Substitutions in a minibinder against a bacterial nucleotidyltransferase

The target is a bacterial nucleotidyltransferase: MLDFTSLIQAINSLQSSLAVACSEKEMSSMSDAAKDTIRAGVIQNFEFTYELCWKFMKRWLSNNLGSVYIDGLNRRELFRIAAEHQLIKNVEEWMEYHDSRNETVHTYDKTTAQEVFESAQEFLKDAEQLLQNLKEHND

The starting binder is: SDEERVRYLAGAVKEIAEIVAKNPSLYEEVKQIFINLAIKLVQENPKLLQRAKELLAIYINTYKQSRKELAQ

Structure prediction before any mutation:
Amino acid sequence: MLDFTSLIQAINSLQSSLAVACSEKEMSSMSDAAKDTIRAGVIQNFEFTYELCWKFMKRWLSNNLGSVYIDGLNRRELFRIAAEHQLIKNVEEWMEYHDSRNETVHTYDKTTAQEVFESAQEFLKDAEQLLQNLKEHND
Amino acid sequence: SDEERVRYLAGAVKEIAEIVAKNPSLYEEVKQIFINLAIKLVQENPKLLQRAKELLAIYINTYKQSRKELAQ
Repeated sequence: MLDFTSLIQAINSLQSSLAVACSEKEMSSMSDAAKDTIRAGVIQNFEFTYELCWKFMKRWLSNNLGSVYIDGLNRRELFRIAAEHQLIKNVEEWMEYHDSRNETVHTYDKTTAQEVFESAQEFLKDAEQLLQNLKEHND
Repeated sequence: SDEERVRYLAGAVKEIAEIVAKNPSLYEEVKQIFINLAIKLVQENPKLLQRAKELLAIYINTYKQSRKELAQ
């Protein structure tokens, strides 16, 4: 039986941080440096939550299909099998989240950060659905 | 440099703490944002642990001081 506490906490943190970053009321009074710092924290929440999502997929699949098989998979293969087991719906969207996370390594580039920030909104919905699917399969 | 990055972040964190003091319902949400940022800094460079703790202390202490000043 998997314990989802860390994933729940990460999803909640991402939701809260996106609410702050998307609030014109709160953000409009900030300098550019302050805005950049808030957005960097949101991006970190996205990266951390994404990391937990694929790790929980891998753990669930390893428990159900065998760890030797699952440990040898690349990320696309992992997502494909997760989709076959109804943990996620769309492999290509999850590959886009994977690619977005990889683009933030060593970056405070405003263009790349903006793209990741936009992806984080869509990702939050998919992460919540994954959590629900994991709970439903965690009898 | 690591020093320049930490100084840049410290200034931003102080500013944000002063803004949050004027809107204290945001305190916990923004604190969590900074905790996650601090975790990232340490993961990228473990020798930044003390600097990351200092950034969190700046947020907390600046918020508290700003609240005191607003109450006067």

All structures and outcomes here are computational predictions, judged at the binding interface rather than measured.

Problem: Is the binder's E44L variant worth pursuing for binding?

Solution: No, it is predicted to bind worse than the start. At this spot on the binder's second helix, neither glutamate nor leucine holds a steady contact with the target, so the contacts do not explain the drop.

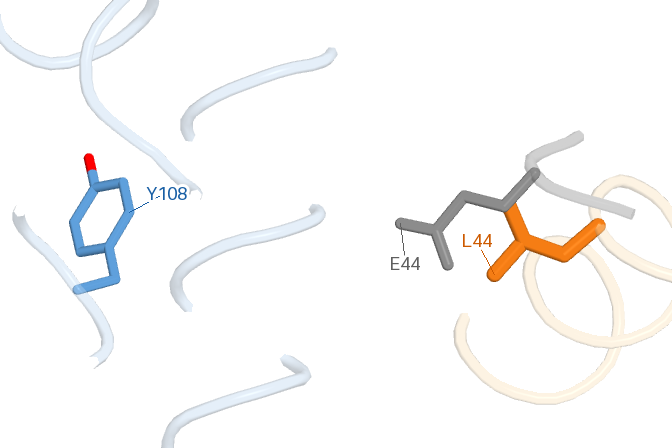
E44L near target Y108, with the old side chain in gray, the new one in orange and the target residue in blue. These views use one predicted model apiece and draw its polar contacts as dashes; a bond that most other predictions lack is treated as absent in the text.

Problem: Is binding better after E29W in the starting design, or not?

Solution: Not better; predicted binding is worse. Binder E29, on the second helix, rests against target S16, and tryptophan extends that contact to target N12 and S13. A bulky aromatic ring may be a poor partner for these small polar residues.

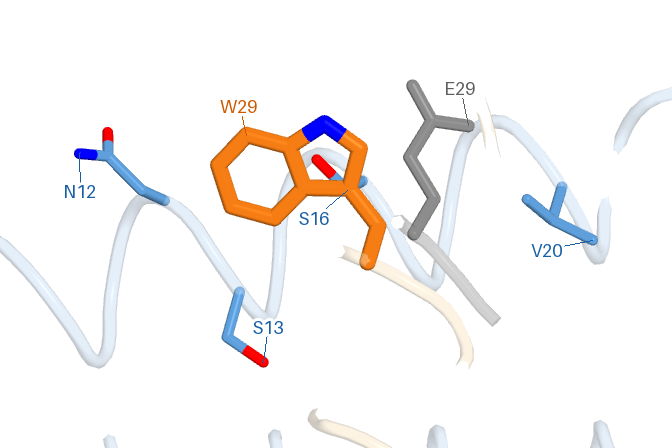
E29W with target N12, S13, S16 and V20.

Problem: What does I19V do to affinity for the target?

Solution: It leaves predicted affinity about unchanged. Binder I19, on the first helix, lies against target M30. The shorter valine keeps that contact and also meets target E26, while binder I33 loses touch with target G41. The gain and loss may offset each other.

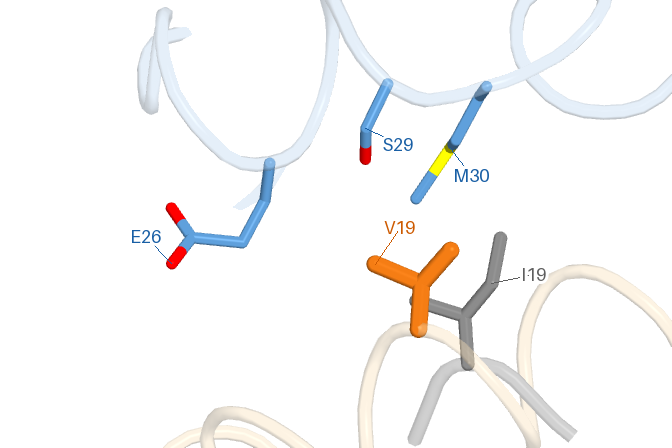
I19V with target E26, S29 and M30.

Problem: Is the L26D variant worth pursuing for binding?

Solution: No, it is expected to bind worse than the start. Binder L26, on the second helix, leans on target E26. Aspartate still touches that glutamate but brings a negative charge up to it, so repulsion is the likely cost.

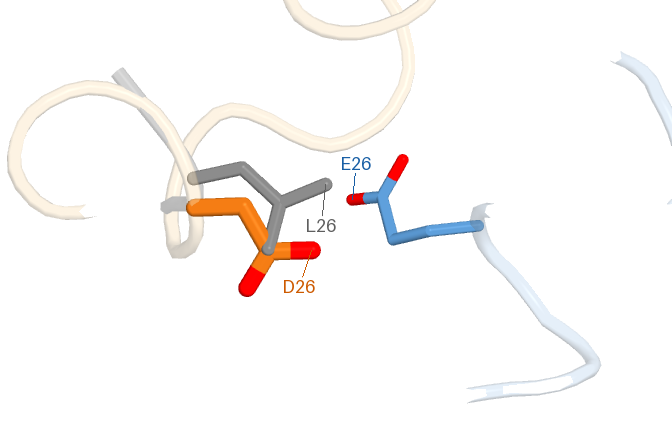
L26D with target E26.

Problem: Is binding better after L37V, or not?

Solution: Better, yes, in the prediction. Binder L37, on the second helix, only grazes target T37 and A40, whereas valine settles against A40. Elsewhere, binder Y8 gains a hydrogen bond to target D36, and binder N36 and K40 meet target G41 and Y108 respectively, although binder I16 parts from target T37. The shorter side chain may let the helix seat more closely. L37V becomes the best design so far and is carried forward.

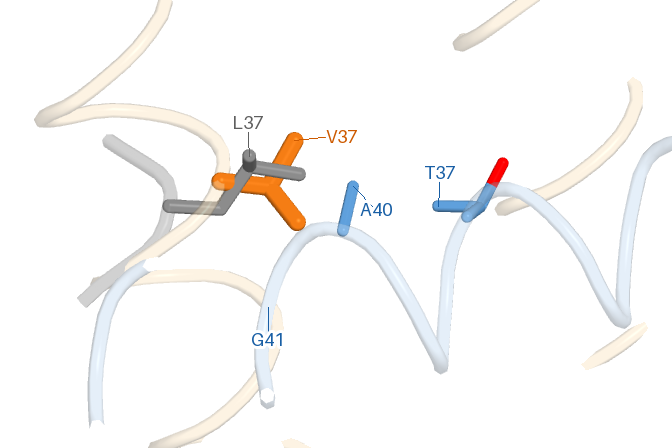
L37V with target T37, A40 and G41.

Problem: What does adding E44R do to affinity for the target?

Solution: It sharply lowers predicted affinity. In the L37V design, binder E44 forms a hydrogen bond with target Y108. Arginine gives this up and merely brushes target V105, while binder V37 loses target A40 and binder K40 loses target Y108. A long, positive side chain near binder K40 may unsettle this part of the interface.

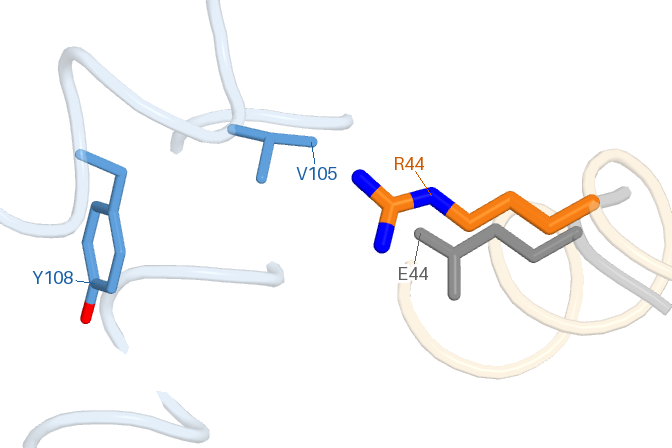
E44R with target V105 and Y108.

Problem: Is the A12M variant of the L37V design worth pursuing?

Solution: No, it is predicted to bind far worse. Binder A12, on the first helix, fits against target A33 and T37. With methionine, the binder cannot be placed reliably on the target, so the new contacts are unknown. There is probably room here for little more than a methyl group.

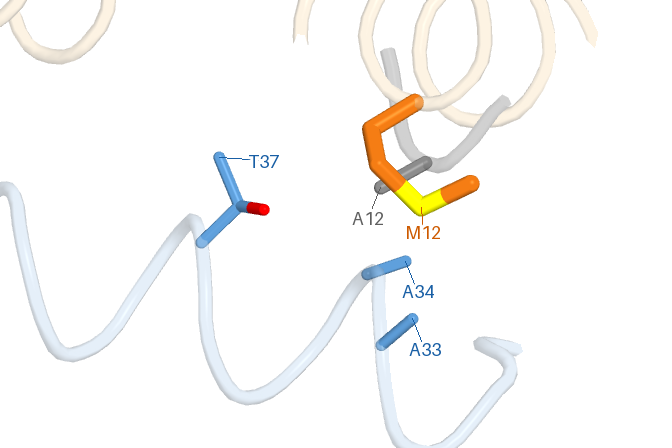
A12M with target A33, A34 and T37.

Problem: Is binding better after G11E, or not?

Solution: It is not; computed binding is worse. Neither glycine nor glutamate at this first-helix position makes a lasting contact with the target. Binder K40 loses its contact with target Y108, but nothing at the substituted site explains the result.

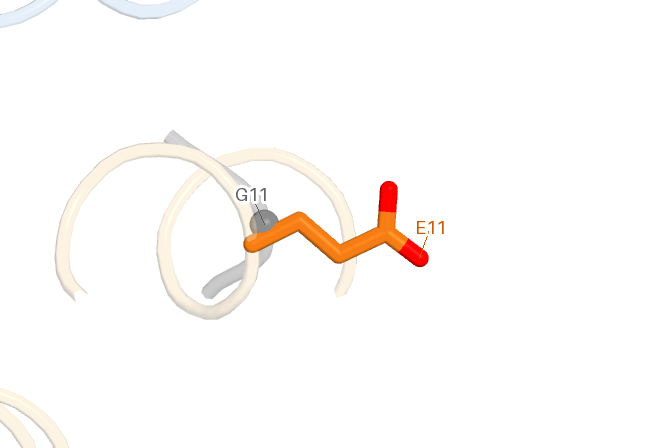
G11E, with no target residue close enough to be drawn.

Problem: What does I16L do to affinity for the target?

Solution: It greatly lowers modelled affinity. From the binder's first helix, both side chains touch target M30, A34 and I38. The losses appear on the second helix: binder N36 leaves target G41, binder K40 leaves target Y108, and binder Q43 loses its hydrogen bond to target Q44. Moving the branch in the side chain may shift how the whole binder sits.

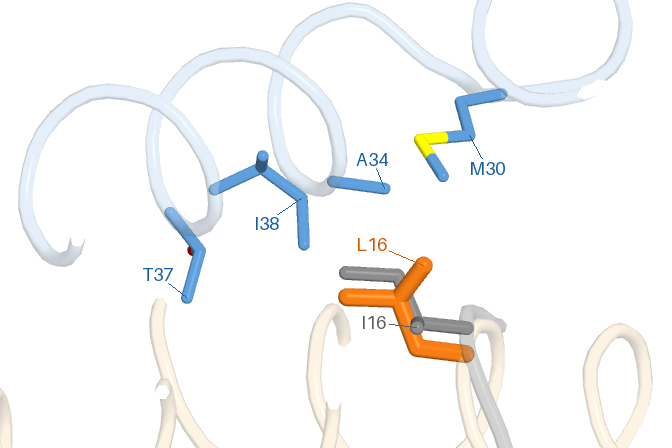
I16L with target M30, A34, T37 and I38.

Problem: Is the Y8W variant worth pursuing for binding?

Solution: No, it is expected to bind far worse. Binder Y8, on the first helix, rests on target A33 and forms a hydrogen bond with target D36. Tryptophan yields no trustworthy arrangement of the complex, perhaps because its larger ring system does not fit.

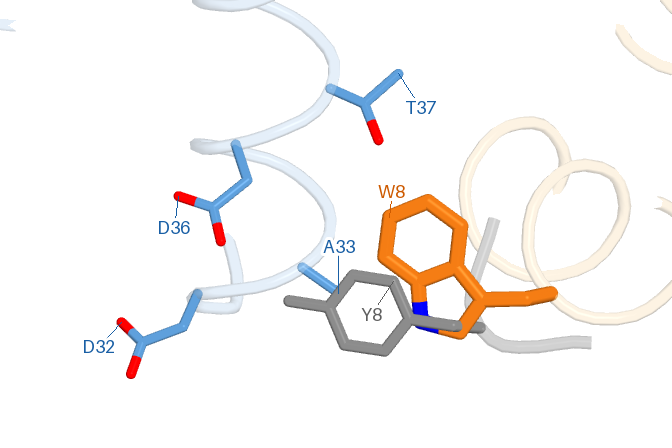
Y8W with target D32, A33, D36 and T37.

Problem: Is binding better after Y8F, or not?

Solution: No, predicted binding is far worse. Phenylalanine keeps the contact with target A33 but lacks the hydroxyl that bonds to target D36. Binder A12, E15 and N36 also lose their packing against target A33, S31 and G41 respectively. In this design, the hydroxyl may help hold an aromatic ring in a position that suits the rest of the interface.

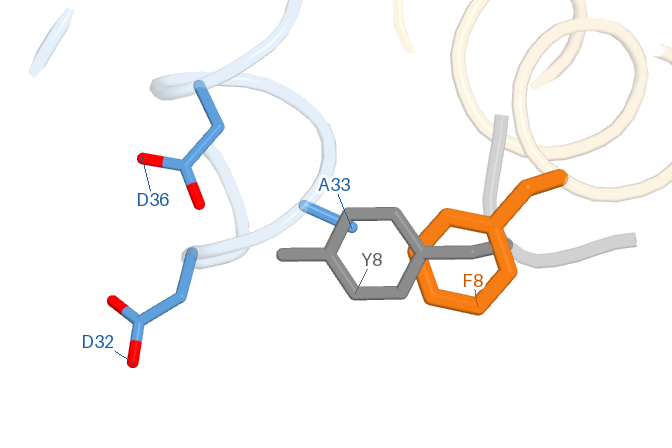
Y8F with target D32, A33 and D36.

Problem: What does F34L do to affinity for the target?

Solution: It raises predicted affinity. Binder F34, on the second helix, presses on target T37, which leucine hardly reaches. On the first helix, binder R5, E15 and I16 gain contacts with target Y108, A34 and T37 respectively, though I16 loses target M30. Removing bulk may give the first helix room to settle. F34L/L37V is now the best design so far and is carried forward.

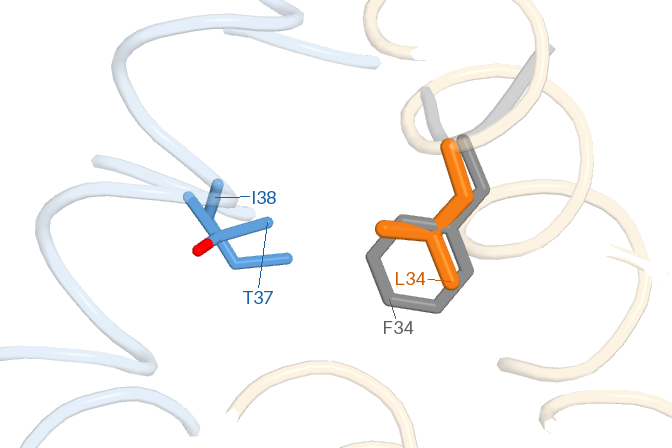
F34L with target T37 and I38.

Problem: Is the Y8K variant of F34L/L37V worth pursuing?

Solution: Not for binding, which is predicted to stay about the same. Lysine keeps neither the tyrosine's contact with target A33 nor its hydrogen bond to target D36, and binder R5 loses target Y108. That hydrogen bond thus appears dispensable here. The contacts do not explain the contrast with Y8F, though that design lacks F34L.

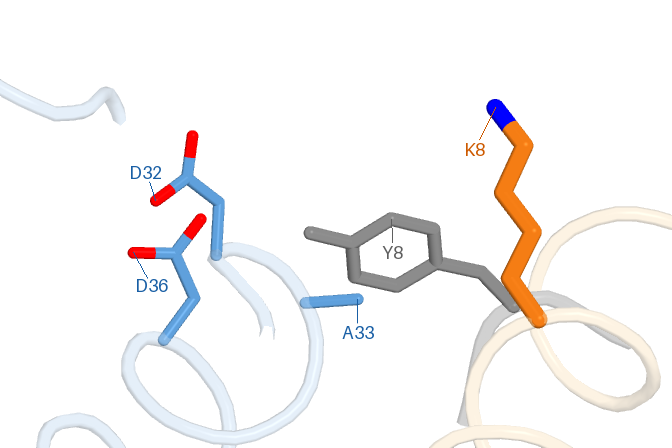
Y8K with target D32, A33 and D36.

Problem: Is binding better after L9F, or not?

Solution: Not better; it is about unchanged in the prediction. Binder L9, on the first helix, only skims target T37. Phenylalanine makes fuller contact with it, but binder E15 loses target A34, which may cancel any benefit.

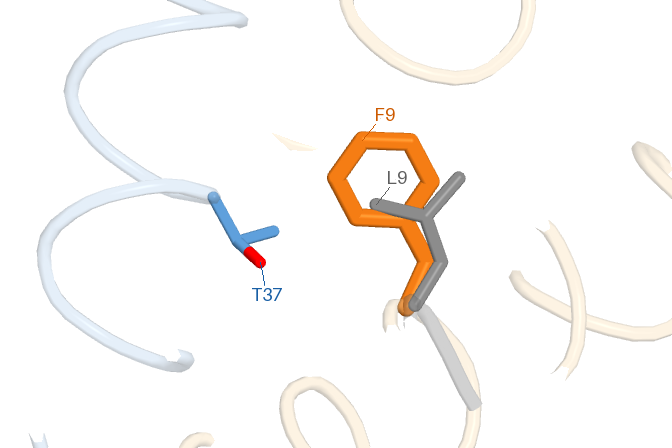
L9F with target T37.

Problem: What does A12L do to affinity for the target?

Solution: It lowers computed affinity by a wide margin. Leucine touches target A33 just as alanine does, but binder R5, Y8 and E15 no longer rest against target Y108, A33 and S31 respectively. The larger side chain plausibly props the first helix away from the target, which would also fit A12M.

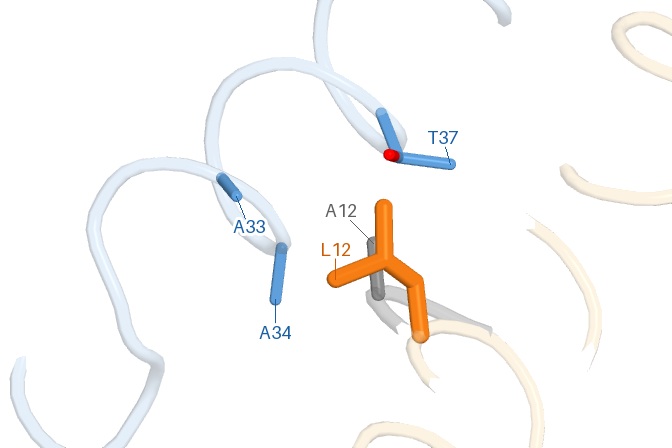
A12L with target A33, A34 and T37.

Problem: Is the I19H variant worth pursuing for binding?

Solution: Not for binding; the prediction is about the same. Histidine keeps the isoleucine's contact with target M30, lies against target E26, and forms hydrogen bonds with target S29 and with both the side chain and backbone of E26. However, binder R5 loses target Y108, and binder N36 loses its hydrogen bond to target N45. The new bonds may only repay those losses and the cost of displacing water.

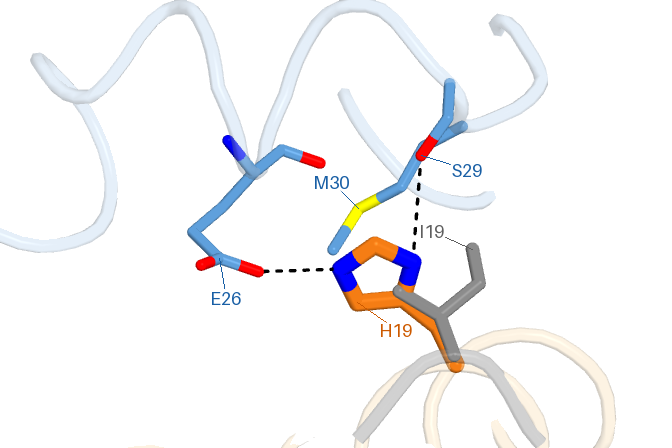
I19H with target E26, S29 and M30.

Problem: Is binding better after Y8V, or not?

Solution: Not better; modelled binding is essentially unchanged. Valine scarcely reaches target A33 and cannot replace the tyrosine's hydrogen bond to target D36, and binder R5 again loses target Y108. Like Y8K, this suggests that F34L/L37V does not depend on the tyrosine.

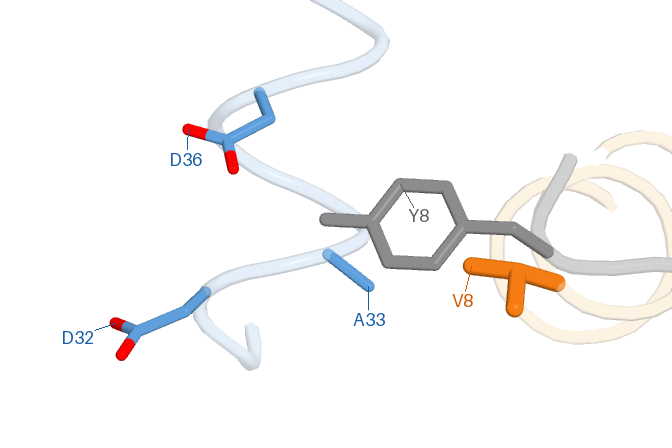
Y8V with target D32, A33 and D36.

Problem: What does E44N do to affinity for the target?

Solution: It leaves expected affinity about where it is. Binder E44 both touches target Y108 and forms a hydrogen bond with it, while asparagine has no stable target contact. Binder E15 also loses target A34. Since the bond can go at little cost here, the penalties for leucine and arginine may reflect those side chains themselves, or the different designs that carry them.

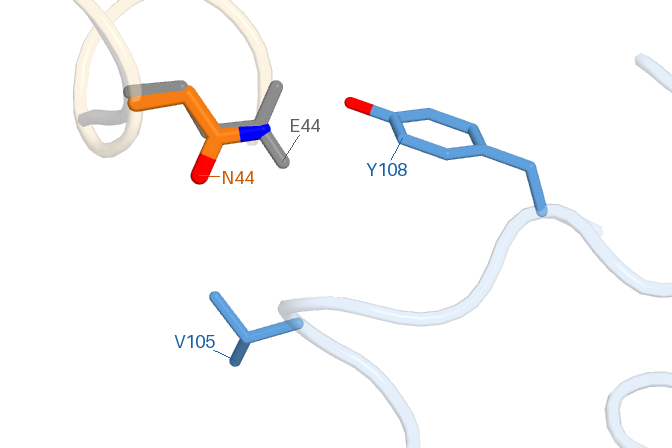
E44N with target V105 and Y108.

Problem: Is the A12W variant worth pursuing for binding?

Solution: No, it is predicted to bind far worse. Binder A12 sits against target A33, and with tryptophan there is no dependable model of the bound state. As with methionine and leucine, crowding is the likely cause.

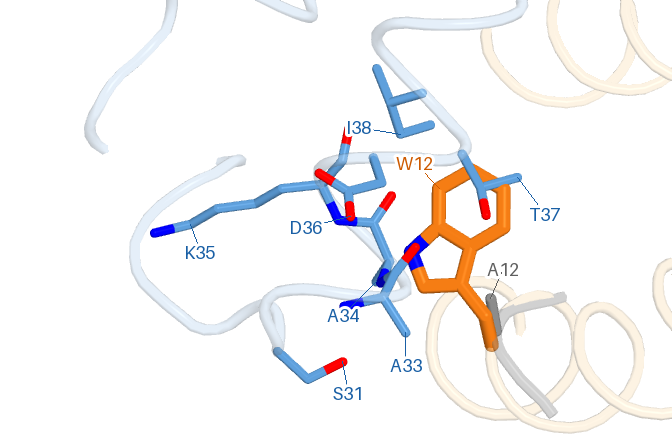
A12W laid onto the earlier design's pose, with target residues including A33, A34, D36 and T37.

The best design overall is F34L/L37V, which has a confidently modelled interface and is predicted to bind far better than the start.

Its sequence is: SDEERVRYLAGAVKEIAEIVAKNPSLYEEVKQILINVAIKLVQENPKLLQRAKELLAIYINTYKQSRKELAQ

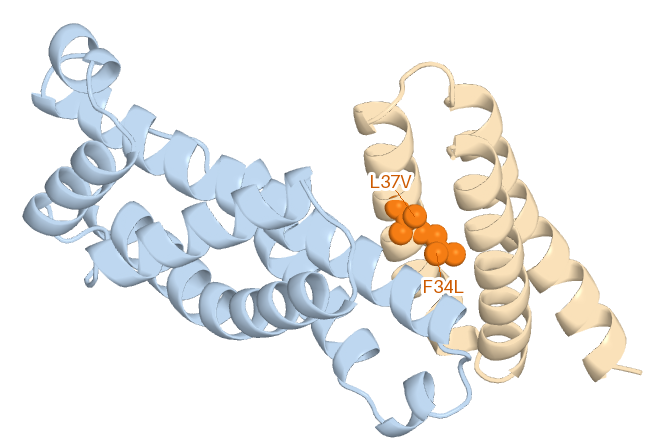
The whole final complex, with the target in pale blue, the binder in pale orange and the side chains of binder L34 and V37 as orange spheres.

The predictions favor a binder whose first two helices fit closely around the target stretch from A33 to G41. On the first helix, they favor a small alanine at binder position 12, against target A33, and isoleucine at 16, against target A34, T37 and I38. On the second, they favor leucine over phenylalanine at 34 and valine over leucine at 37, both near target T37. Binder I33 extends this nonpolar core to target S17, V20, I38 and G41.

Polar contacts surround the core. Binder E15, N23, N36 and Q43 form hydrogen bonds with target S31, E26, N45 and Q44 respectively, and binder K40 forms a salt bridge with target E47. Like I33, these binder residues are never substituted, so their importance is inferred from the structure alone. The best design tolerates lysine or valine at binder position 8, phenylalanine at 9, histidine at 19 or asparagine at 44, with no predicted gain.

The predictions argue most strongly against bulk at binder position 12, leucine at 16, arginine at 44, and phenylalanine or tryptophan at 8, at least in the designs where each appears. They also disfavor aspartate at 26 beside target E26, tryptophan at 29, glutamate at 11 and leucine at 44. Overall, they favor compact, well-fitting side chains at the center of the interface over extra contacts at its edge.